Some protein surfaces offer a binder a pocket to fill. The one considered here, on a thioredoxin from an unclassified member of the Nitrospirota, offers a mostly greasy patch with charges scattered around it. Thioredoxins are small redox proteins whose active site carries two cysteines in a Trp-Cys-Pro-Pro-Cys motif, and the patch includes the tryptophan and prolines of that motif. Nearby lie a methionine, phenylalanines and small residues, and among them an aspartate, an arginine, a lysine and a glutamine. A binder must cover the greasy part while giving the charged and polar groups acceptable partners. Everything said here about structure and binding comes from computation; none of it has been measured at the bench.

The target, in one-letter code: MRSGEAAVPDEIVFDVSEEDFEQRVIEASRTRPVMVDIWAEWCPPCRQLTPVLEKVAKSREGRVLLAKLEADENMRLAGFYRVKGFPTVMLFLDGEEKGRFAGFRSEQAVREFIDEHASPARGREHQAG

The starting binder, a small helical protein of 63 residues: QSKYDDYEDFKEMLKKSKEIAKLGEELIEKGISEEEIDEKYLNMGDEELFEYFKKLYEKVKNQ

Predicted starting complex, target first:
């Protein structure tokens, strides 16, 4: 009964590209939410936001994943999602983008973003109607 | 043909964002603090930021 971890589990935080986005984001989001951090090394607010996102994702212990998409190397994909500024963060669940924001956000704002778009307890209009 | 331009629209936006970032780096080389540059990024949209950085660069480029 062993082994269960024969393949090293994917990290909670990982890089993605156009080549593996379908598998690592779209399909993975059918099991748990995946945030996509669209960033660039030359982008100062991206450099400030990415550690915040990593901290939040790790604190959720695998219940939310963080996929980092470098914009210079993935322009067709960023264009397809009509990214209009940096950084941009999208959240996917059930194979669909459920929400996004652009620009820097505090740790608390990121937690609220996840809770708003990915929490089953919030139910799509169930609470507030 | 216009719908296929999402990629080209993104490339143009990316180029502009990189130009702004390069100007910010040049300002830092001229002595503007990184903290001030970061603050402007947080408080301005790209068009405003670009104009701000260009004006500041003109003030410091000969120093």

Two helices of the binder meet the target. On the first, F10 lies against the target's M75, A78, G79, V83 and F86, and M13 covers V83, K84, G85 and F86. Y7 rests on M75 and R76, while L14 touches W42, M75 and F86. S17, K18 and A21 all meet W42, and S17 also reaches F86. Two salt bridges frame this helix: binder D6 with target R82, and binder K18 with target D72. On the second helix, Y41 covers P44 and P45, and L42 meets F104. This design is the first running best.

The first mutant combines K to M at position 11 with A to F at position 21, both on the first helix. It ranks worse, so the start is kept. M11 makes firmer contact with M75 than K11 did, and F21 reaches past W42 to C43, P44 and P45. Yet L14 loses M75 and K18 loses its salt bridge with D72. The larger side chains may gain their contacts at their neighbors' expense.

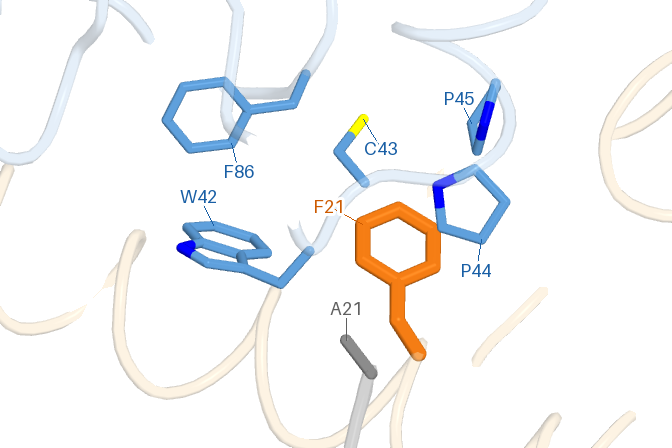
A to F at position 21, with the old side chain in gray, the new one in orange and target residues W42, C43, P44, P45 and F86 in blue. The close-ups each come from a single predicted structure, whose polar contacts are dashed; a bond that most other predictions lack is treated as absent in the text.

Next come D to T at position 6 and M to S at position 13. This pair is far less likely to bind, by the model, and is dropped. D6 had paired with R82, and M13 had covered V83, K84, G85 and F86; now no dependable placement against the target emerges. Threonine has no charge to offer R82, and serine is small and polar where methionine was long and greasy, which probably hurts, though the two effects cannot be separated.

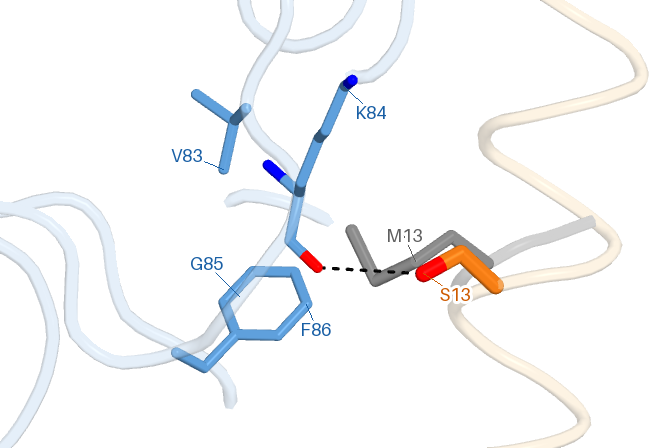
M to S at position 13, near target residues V83, K84, G85 and F86.

The third mutant carries L to Y at position 14 and D to F at position 38, the latter on the second helix. Its predicted affinity is about unchanged, and the running best stays. Y14 keeps L14's contacts with W42, M75 and F86 and adds a hydrogen bond to D72, but K18 gives up its salt bridge with that same aspartate. F38 lies on Q48, which D38 had only grazed. The gain and loss at D72 may roughly cancel.

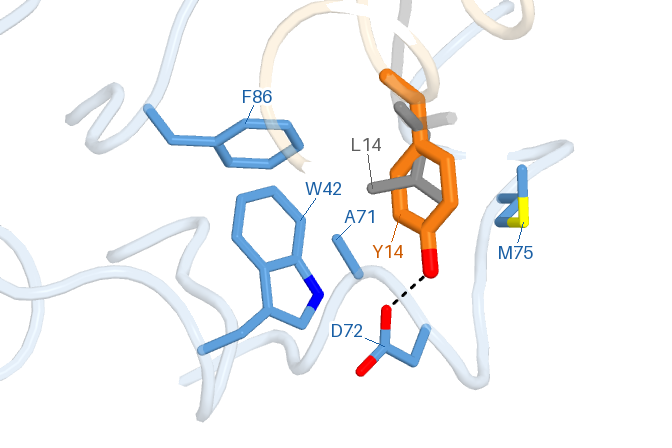
L to Y at position 14, near target residues W42, A71, D72, M75 and F86.

K to Y at position 3 and F to H at position 10 are tried together. The pair ranks far worse and is set aside. K3 has no steady contact to lose, whereas F10 sits amid M75, A78, G79, V83 and F86. With both changes, the model finds no reliable way to dock the binder. Histidine is more polar than phenylalanine and likely suits this greasy setting less well, although Y3 is not cleared of blame.

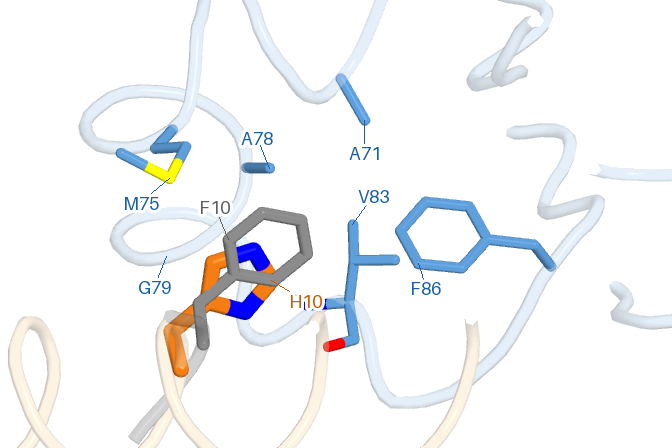
F to H at position 10, near target residues A71, M75, A78, G79, V83 and F86.

Another mutant has K to R at position 11 and Y to R at position 41. Predicted affinity falls steeply, and the starting design remains the one to beat. R11 brushes M75 much as K11 did. R41 still covers P44 and P45, and L42 even gains P45. The contacts alone therefore do not explain the drop; one possibility is that a charged side chain is a poorer partner for two prolines than an aromatic ring.

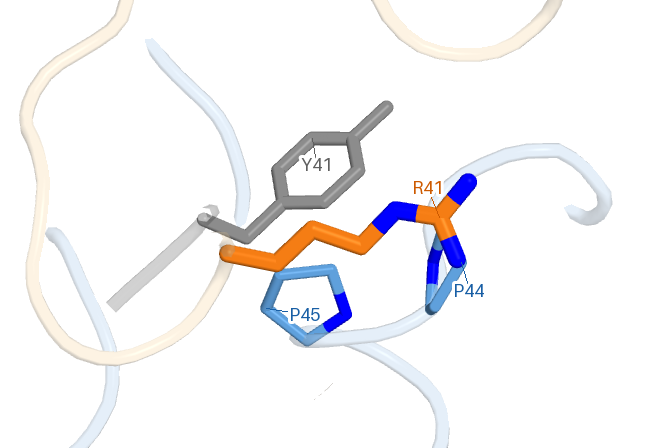
Y to R at position 41, near target residues P44 and P45.

Leucine then enters at two places: S to L at position 17 and Y to L at position 41. The model ranks this mutant worse, and it is not kept. L17 holds W42 and F86 as S17 did, and L41 holds both prolines. F10 gains A71, N43 gains G103, and the backbone of L42 forms a hydrogen bond with the backbone of F104. Against this, M13 loses G85 and F86, a loss that may outweigh the new contacts.

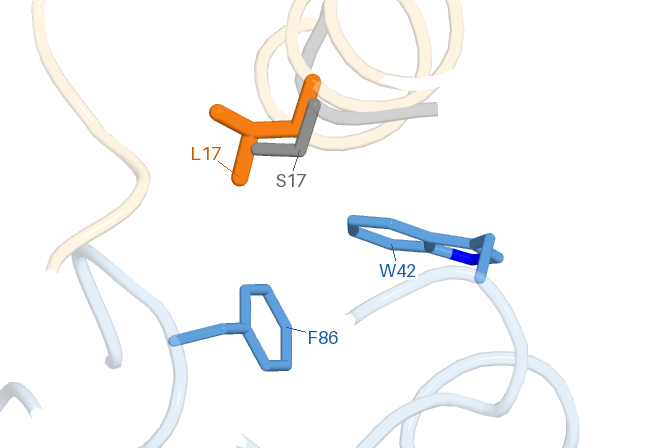
S to L at position 17, near target residues W42 and F86.

Y to E at position 41 joins L to F at position 42. This double mutant is less likely to bind, by the model, so nothing is carried forward. E41 keeps P45 but loses P44, while F42 still meets F104 as L42 did. Glutamate's charge probably suits the prolines poorly, but the part played by F42 remains open.

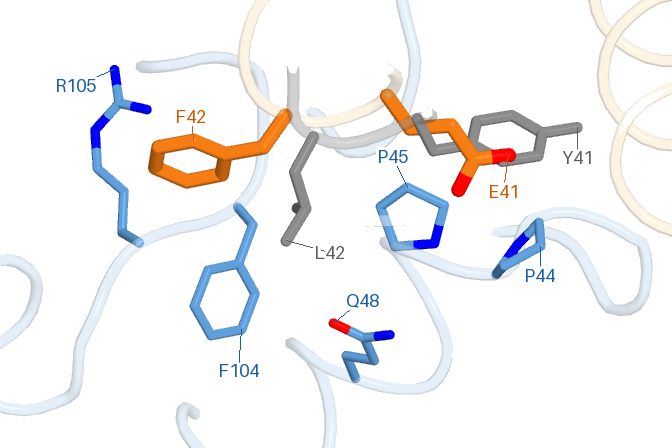
Y to E at position 41 and L to F at position 42, near target residues P44, P45, Q48, F104 and R105.

The next pair is D to N at position 6 and M to F at position 13. It ranks about level with the running best, which is retained. N6 loses the salt bridge with R82 but lies against R82 and G79. F13 keeps K84, G85 and F86 while giving up V83. Phenylalanine is still large and greasy, which may be why this change at position 13 is tolerated.

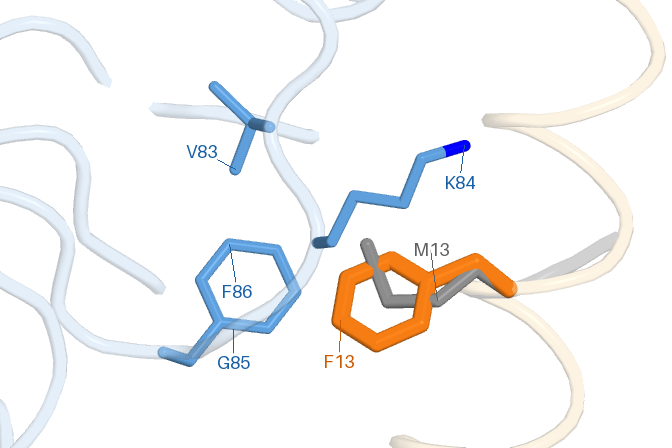
M to F at position 13, near target residues V83, K84, G85 and F86.

On the second helix, Y to M at position 41 is paired with L to W at position 42. The result ranks far worse, and the start stands. M41 still covers P44 and P45, and W42 of the binder keeps F104 and adds P45. On paper nothing is lost, so the contacts leave the fall unexplained. The bulk of the new tryptophan is one possible cause.

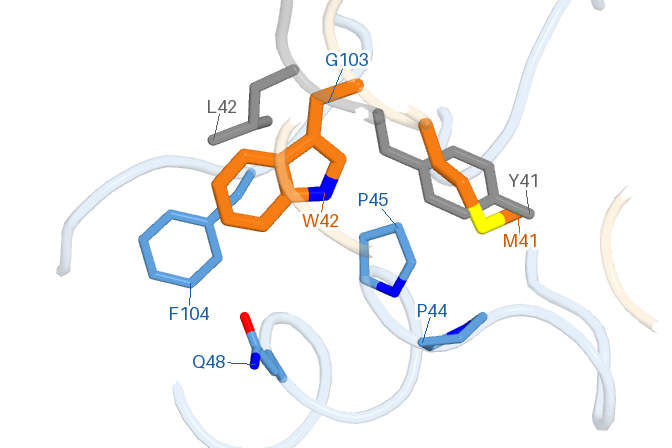
Y to M at position 41 and L to W at position 42, near target residues P44, P45, Q48, G103 and F104, with the old binder laid onto the new pose.

K to D at position 18 comes with Y to F at position 41. Predicted affinity drops heavily, and the mutant is discarded. K18 had touched W42 and paired with D72, and Y41 had covered the two prolines; the modelled complex no longer holds together convincingly. Setting an aspartate near the target's own aspartate likely replaces attraction with repulsion.

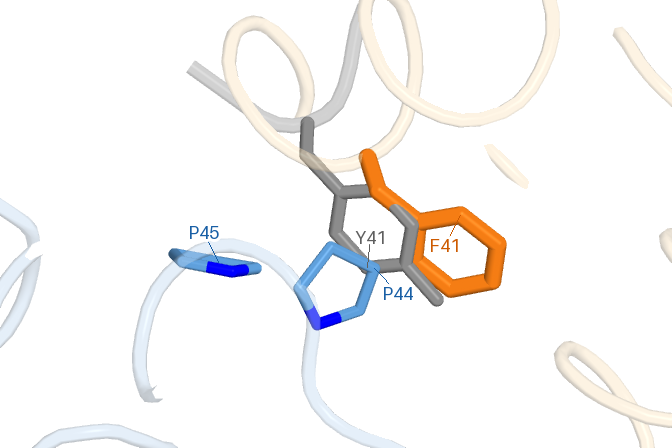
Y to F at position 41, near target residues P44 and P45.

A related mutant keeps Y to F at position 41 but makes position 18 K to A. It too ranks far worse, leaving the running best in place. This time the pose is clear: A18 still touches W42, F41 still covers P44 and P45, and F10 gains A71. What disappears is the salt bridge with D72, since alanine has no charge. That loss probably contributes, but F41 may matter as well.

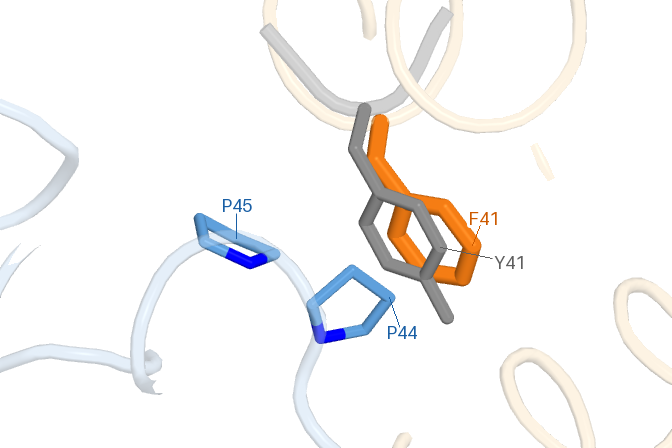
Y to F at position 41, near target residues P44 and P45, in the mutant that also has A at position 18.

Position 18 changes again, K to N, alongside L to I at position 42. The model rates this pair far less likely to bind, and it goes no further. The earlier contacts with W42 and D72, and with F104 on the other helix, give way to a pose too uncertain to read. Asparagine is neutral and cannot form K18's salt bridge, a likely part of the problem; I42 cannot be judged separately.

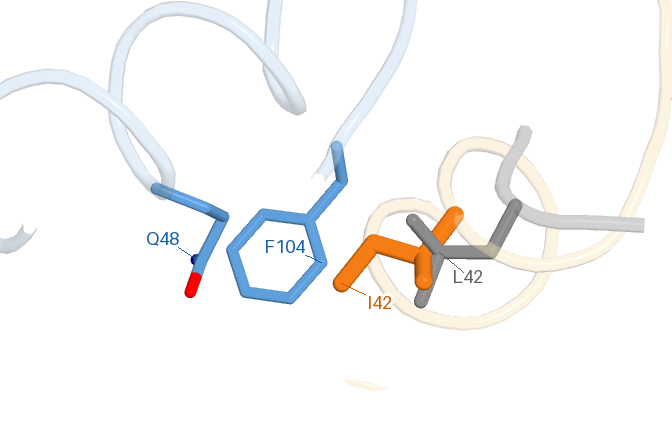
L to I at position 42, near target residues Q48 and F104.

S to Y at position 17 is now combined with D to E at position 38. The mutant ranks worse, and the start is still unbeaten. Y17 keeps W42 and F86 and adds G85, while E38 makes a hydrogen bond to Q48. However, M13 loses G85. The bulky tyrosine may simply take over ground that M13 already covered.

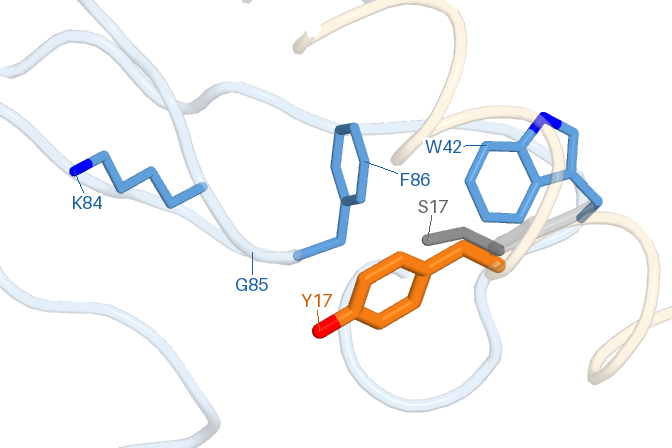
S to Y at position 17, near target residues W42, K84, G85 and F86.

Two substitutions seen earlier with other partners are now joined: M to F at position 13 and L to Y at position 14. Together they lower the predicted affinity, so they are not adopted. F13 again loses V83. Y14 touches W42, D72, M75 and F86 and hydrogen-bonds to D72, while K18 loses its salt bridge there. Two larger aromatic rings side by side may be harder to accommodate than one.

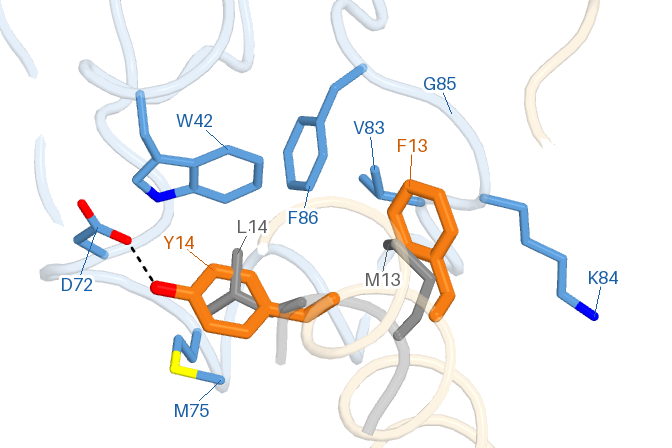
M to F at position 13 and L to Y at position 14, near target residues W42, D72, M75, V83, K84, G85 and F86.

Y to K at position 4 and L to R at position 14 follow. This mutant ranks better and becomes the new running best, so K4 and R14 are carried forward. Position 4 has no steady contact with the target before or after. R14 keeps W42, M75 and F86 and forms a salt bridge with D72, while K18 loses its own. Arginine's long side chain and positive charge plausibly suit a site that is greasy with an acid beside it, though K4 may also contribute.

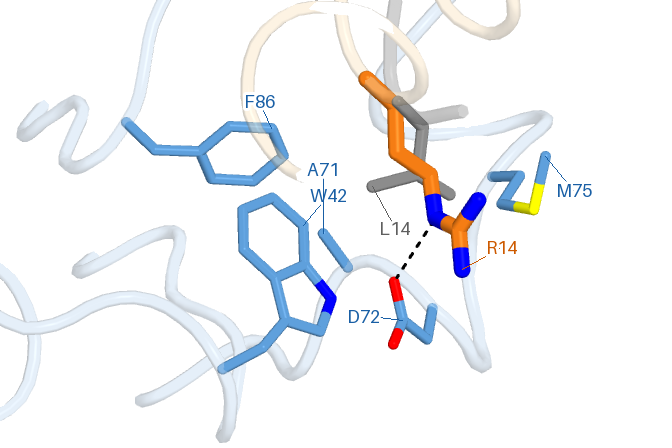
L to R at position 14, near target residues W42, A71, D72, M75 and F86.

On this new background, Y to D at position 7 is tried with M to D at position 13. The outcome is far worse by the model, and the running best keeps Y7 and M13. Y7 had covered M75 and R76, and M13 the stretch from V83 to F86; with two aspartates, no trustworthy interface is predicted. Small, charged side chains probably cannot replace such greasy cover.

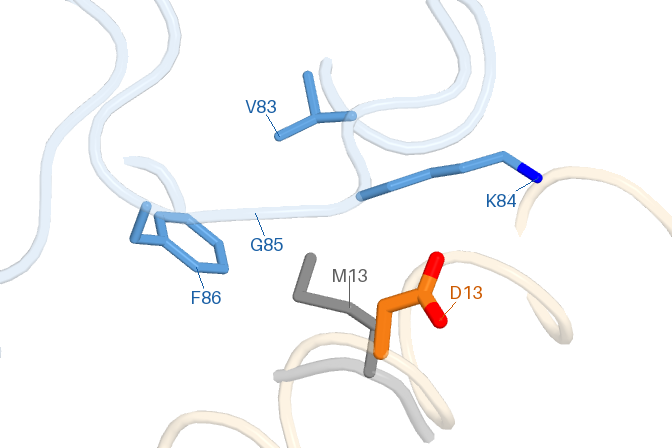
M to D at position 13, near target residues V83, K84, G85 and F86.

K to R at position 11 returns, this time with D to E at position 38. The pair makes almost no difference to predicted affinity and is not carried forward. R11 lies on M75 as K11 does. E38 only grazes Q48, where D38 in the running best makes a hydrogen bond. Both substitutions preserve charge, which fits the small effect.

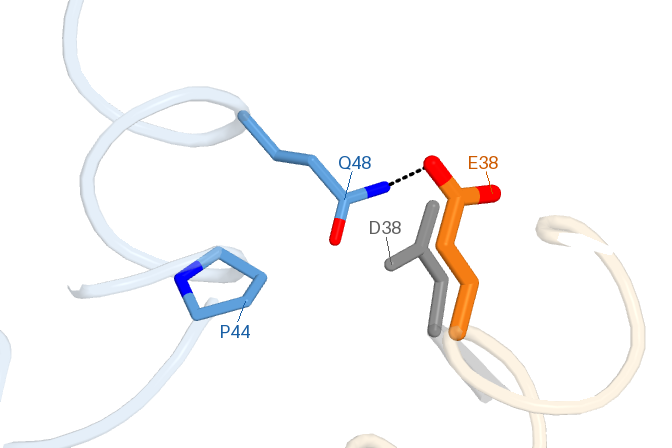
D to E at position 38, near target residues P44 and Q48.

F to Y at position 10 is then made together with R to T at position 14. Predicted affinity falls sharply, and R14 stays in the running best. The binder shifts on the target. Y10 loses G79 and V83, though it gains A71 and a hydrogen bond to D72; T14 keeps only F86. D6 swaps its salt bridge with R82 for contacts with R76 and F80, K3 gains R76, and M13 loses V83 and G85. Threonine is too short and uncharged to do arginine's work, a probable factor in the decline.

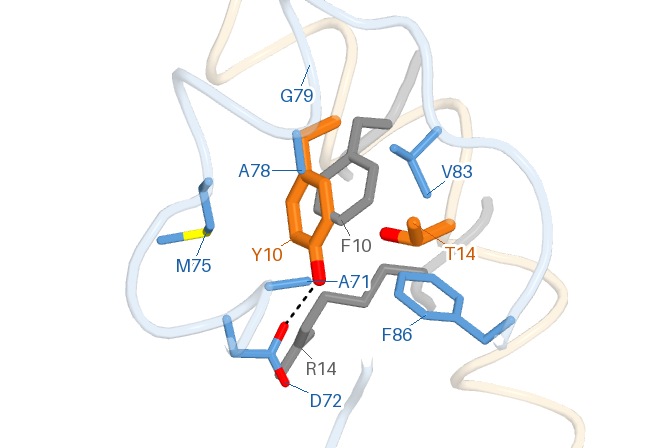
F to Y at position 10 and R to T at position 14, near target residues A71, D72, M75, A78, G79, V83 and F86.

Finally, D to L at position 38 is paired with Y to M at position 41. This mutant is more likely to bind, by the model, and replaces the running best. L38 gives up D38's hydrogen bond to Q48 but lies against both P44 and Q48. M41 holds P44 and P45 as Y41 did, and L42 gains P45 and Q48 beside its contact with F104. A greasy leucine probably suits the proline edge better than an aspartate, but the gain belongs to the pair.

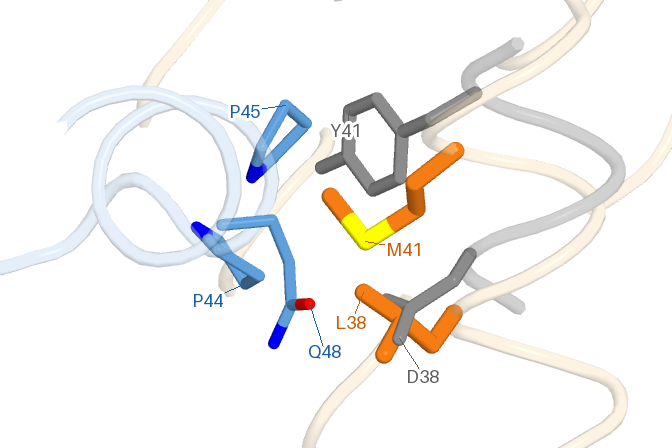
D to L at position 38 and Y to M at position 41, near target residues P44, P45 and Q48.

The overall best is this last mutant, with K4, R14, L38 and M41. It ranks far better than the start, and its predicted interface is confident: QSKKDDYEDFKEMRKKSKEIAKLGEELIEKGISEEEILEKMLNMGDEELFEYFKKLYEKVKNQ

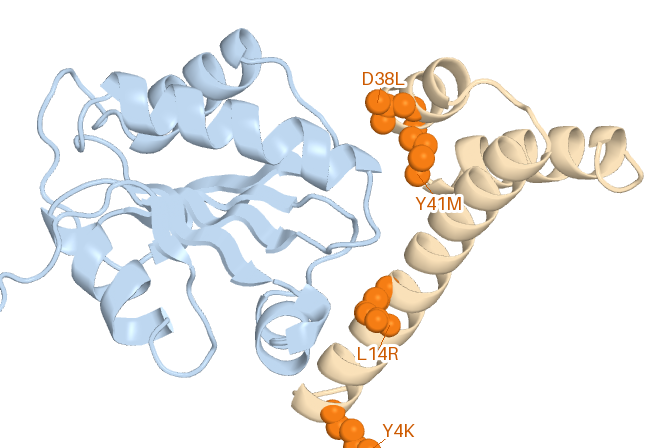
The whole final complex, with the target in pale blue, the binder in pale orange and the side chains that differ from the start shown as orange spheres.

What the predictions favor is a first helix that lays a greasy face across M75, V83 and F86 of the target. Binder position 10 carries the center of that face and seems to need phenylalanine; histidine and tyrosine both appear in mutants that fall far behind. Position 13 wants a large, greasy side chain. Methionine is the safest choice, phenylalanine is tolerated in one pairing but not another, and serine and aspartate accompany heavy losses. Y7 is best left covering M75 and R76, since its one replacement, aspartate, fares badly in company.

Position 14 should be long enough to touch W42, M75 and F86 while answering D72. Arginine does both, tyrosine brings no gain, and threonine appears in a poor mutant. K18 is best kept even after its salt bridge passes to R14, because it still touches W42, and aspartate, alanine and asparagine all coincide with large predicted losses. D6 pairs well with R82. Around W42, the small S17 and A21 look preferable to bulkier residues.

On the second helix, L42 is the best-supported choice for meeting F104, with phenylalanine, tryptophan and isoleucine all found in weaker mutants. Positions 38 and 41 should be considered together. Leucine with methionine covers the prolines and Q48 well, yet methionine at 41 also appears in a poor mutant beside W42 of the binder, so it is no remedy by itself. Charge at position 41 is best avoided. Because nearly every lesson comes from paired substitutions, each is a preference to test one change at a time.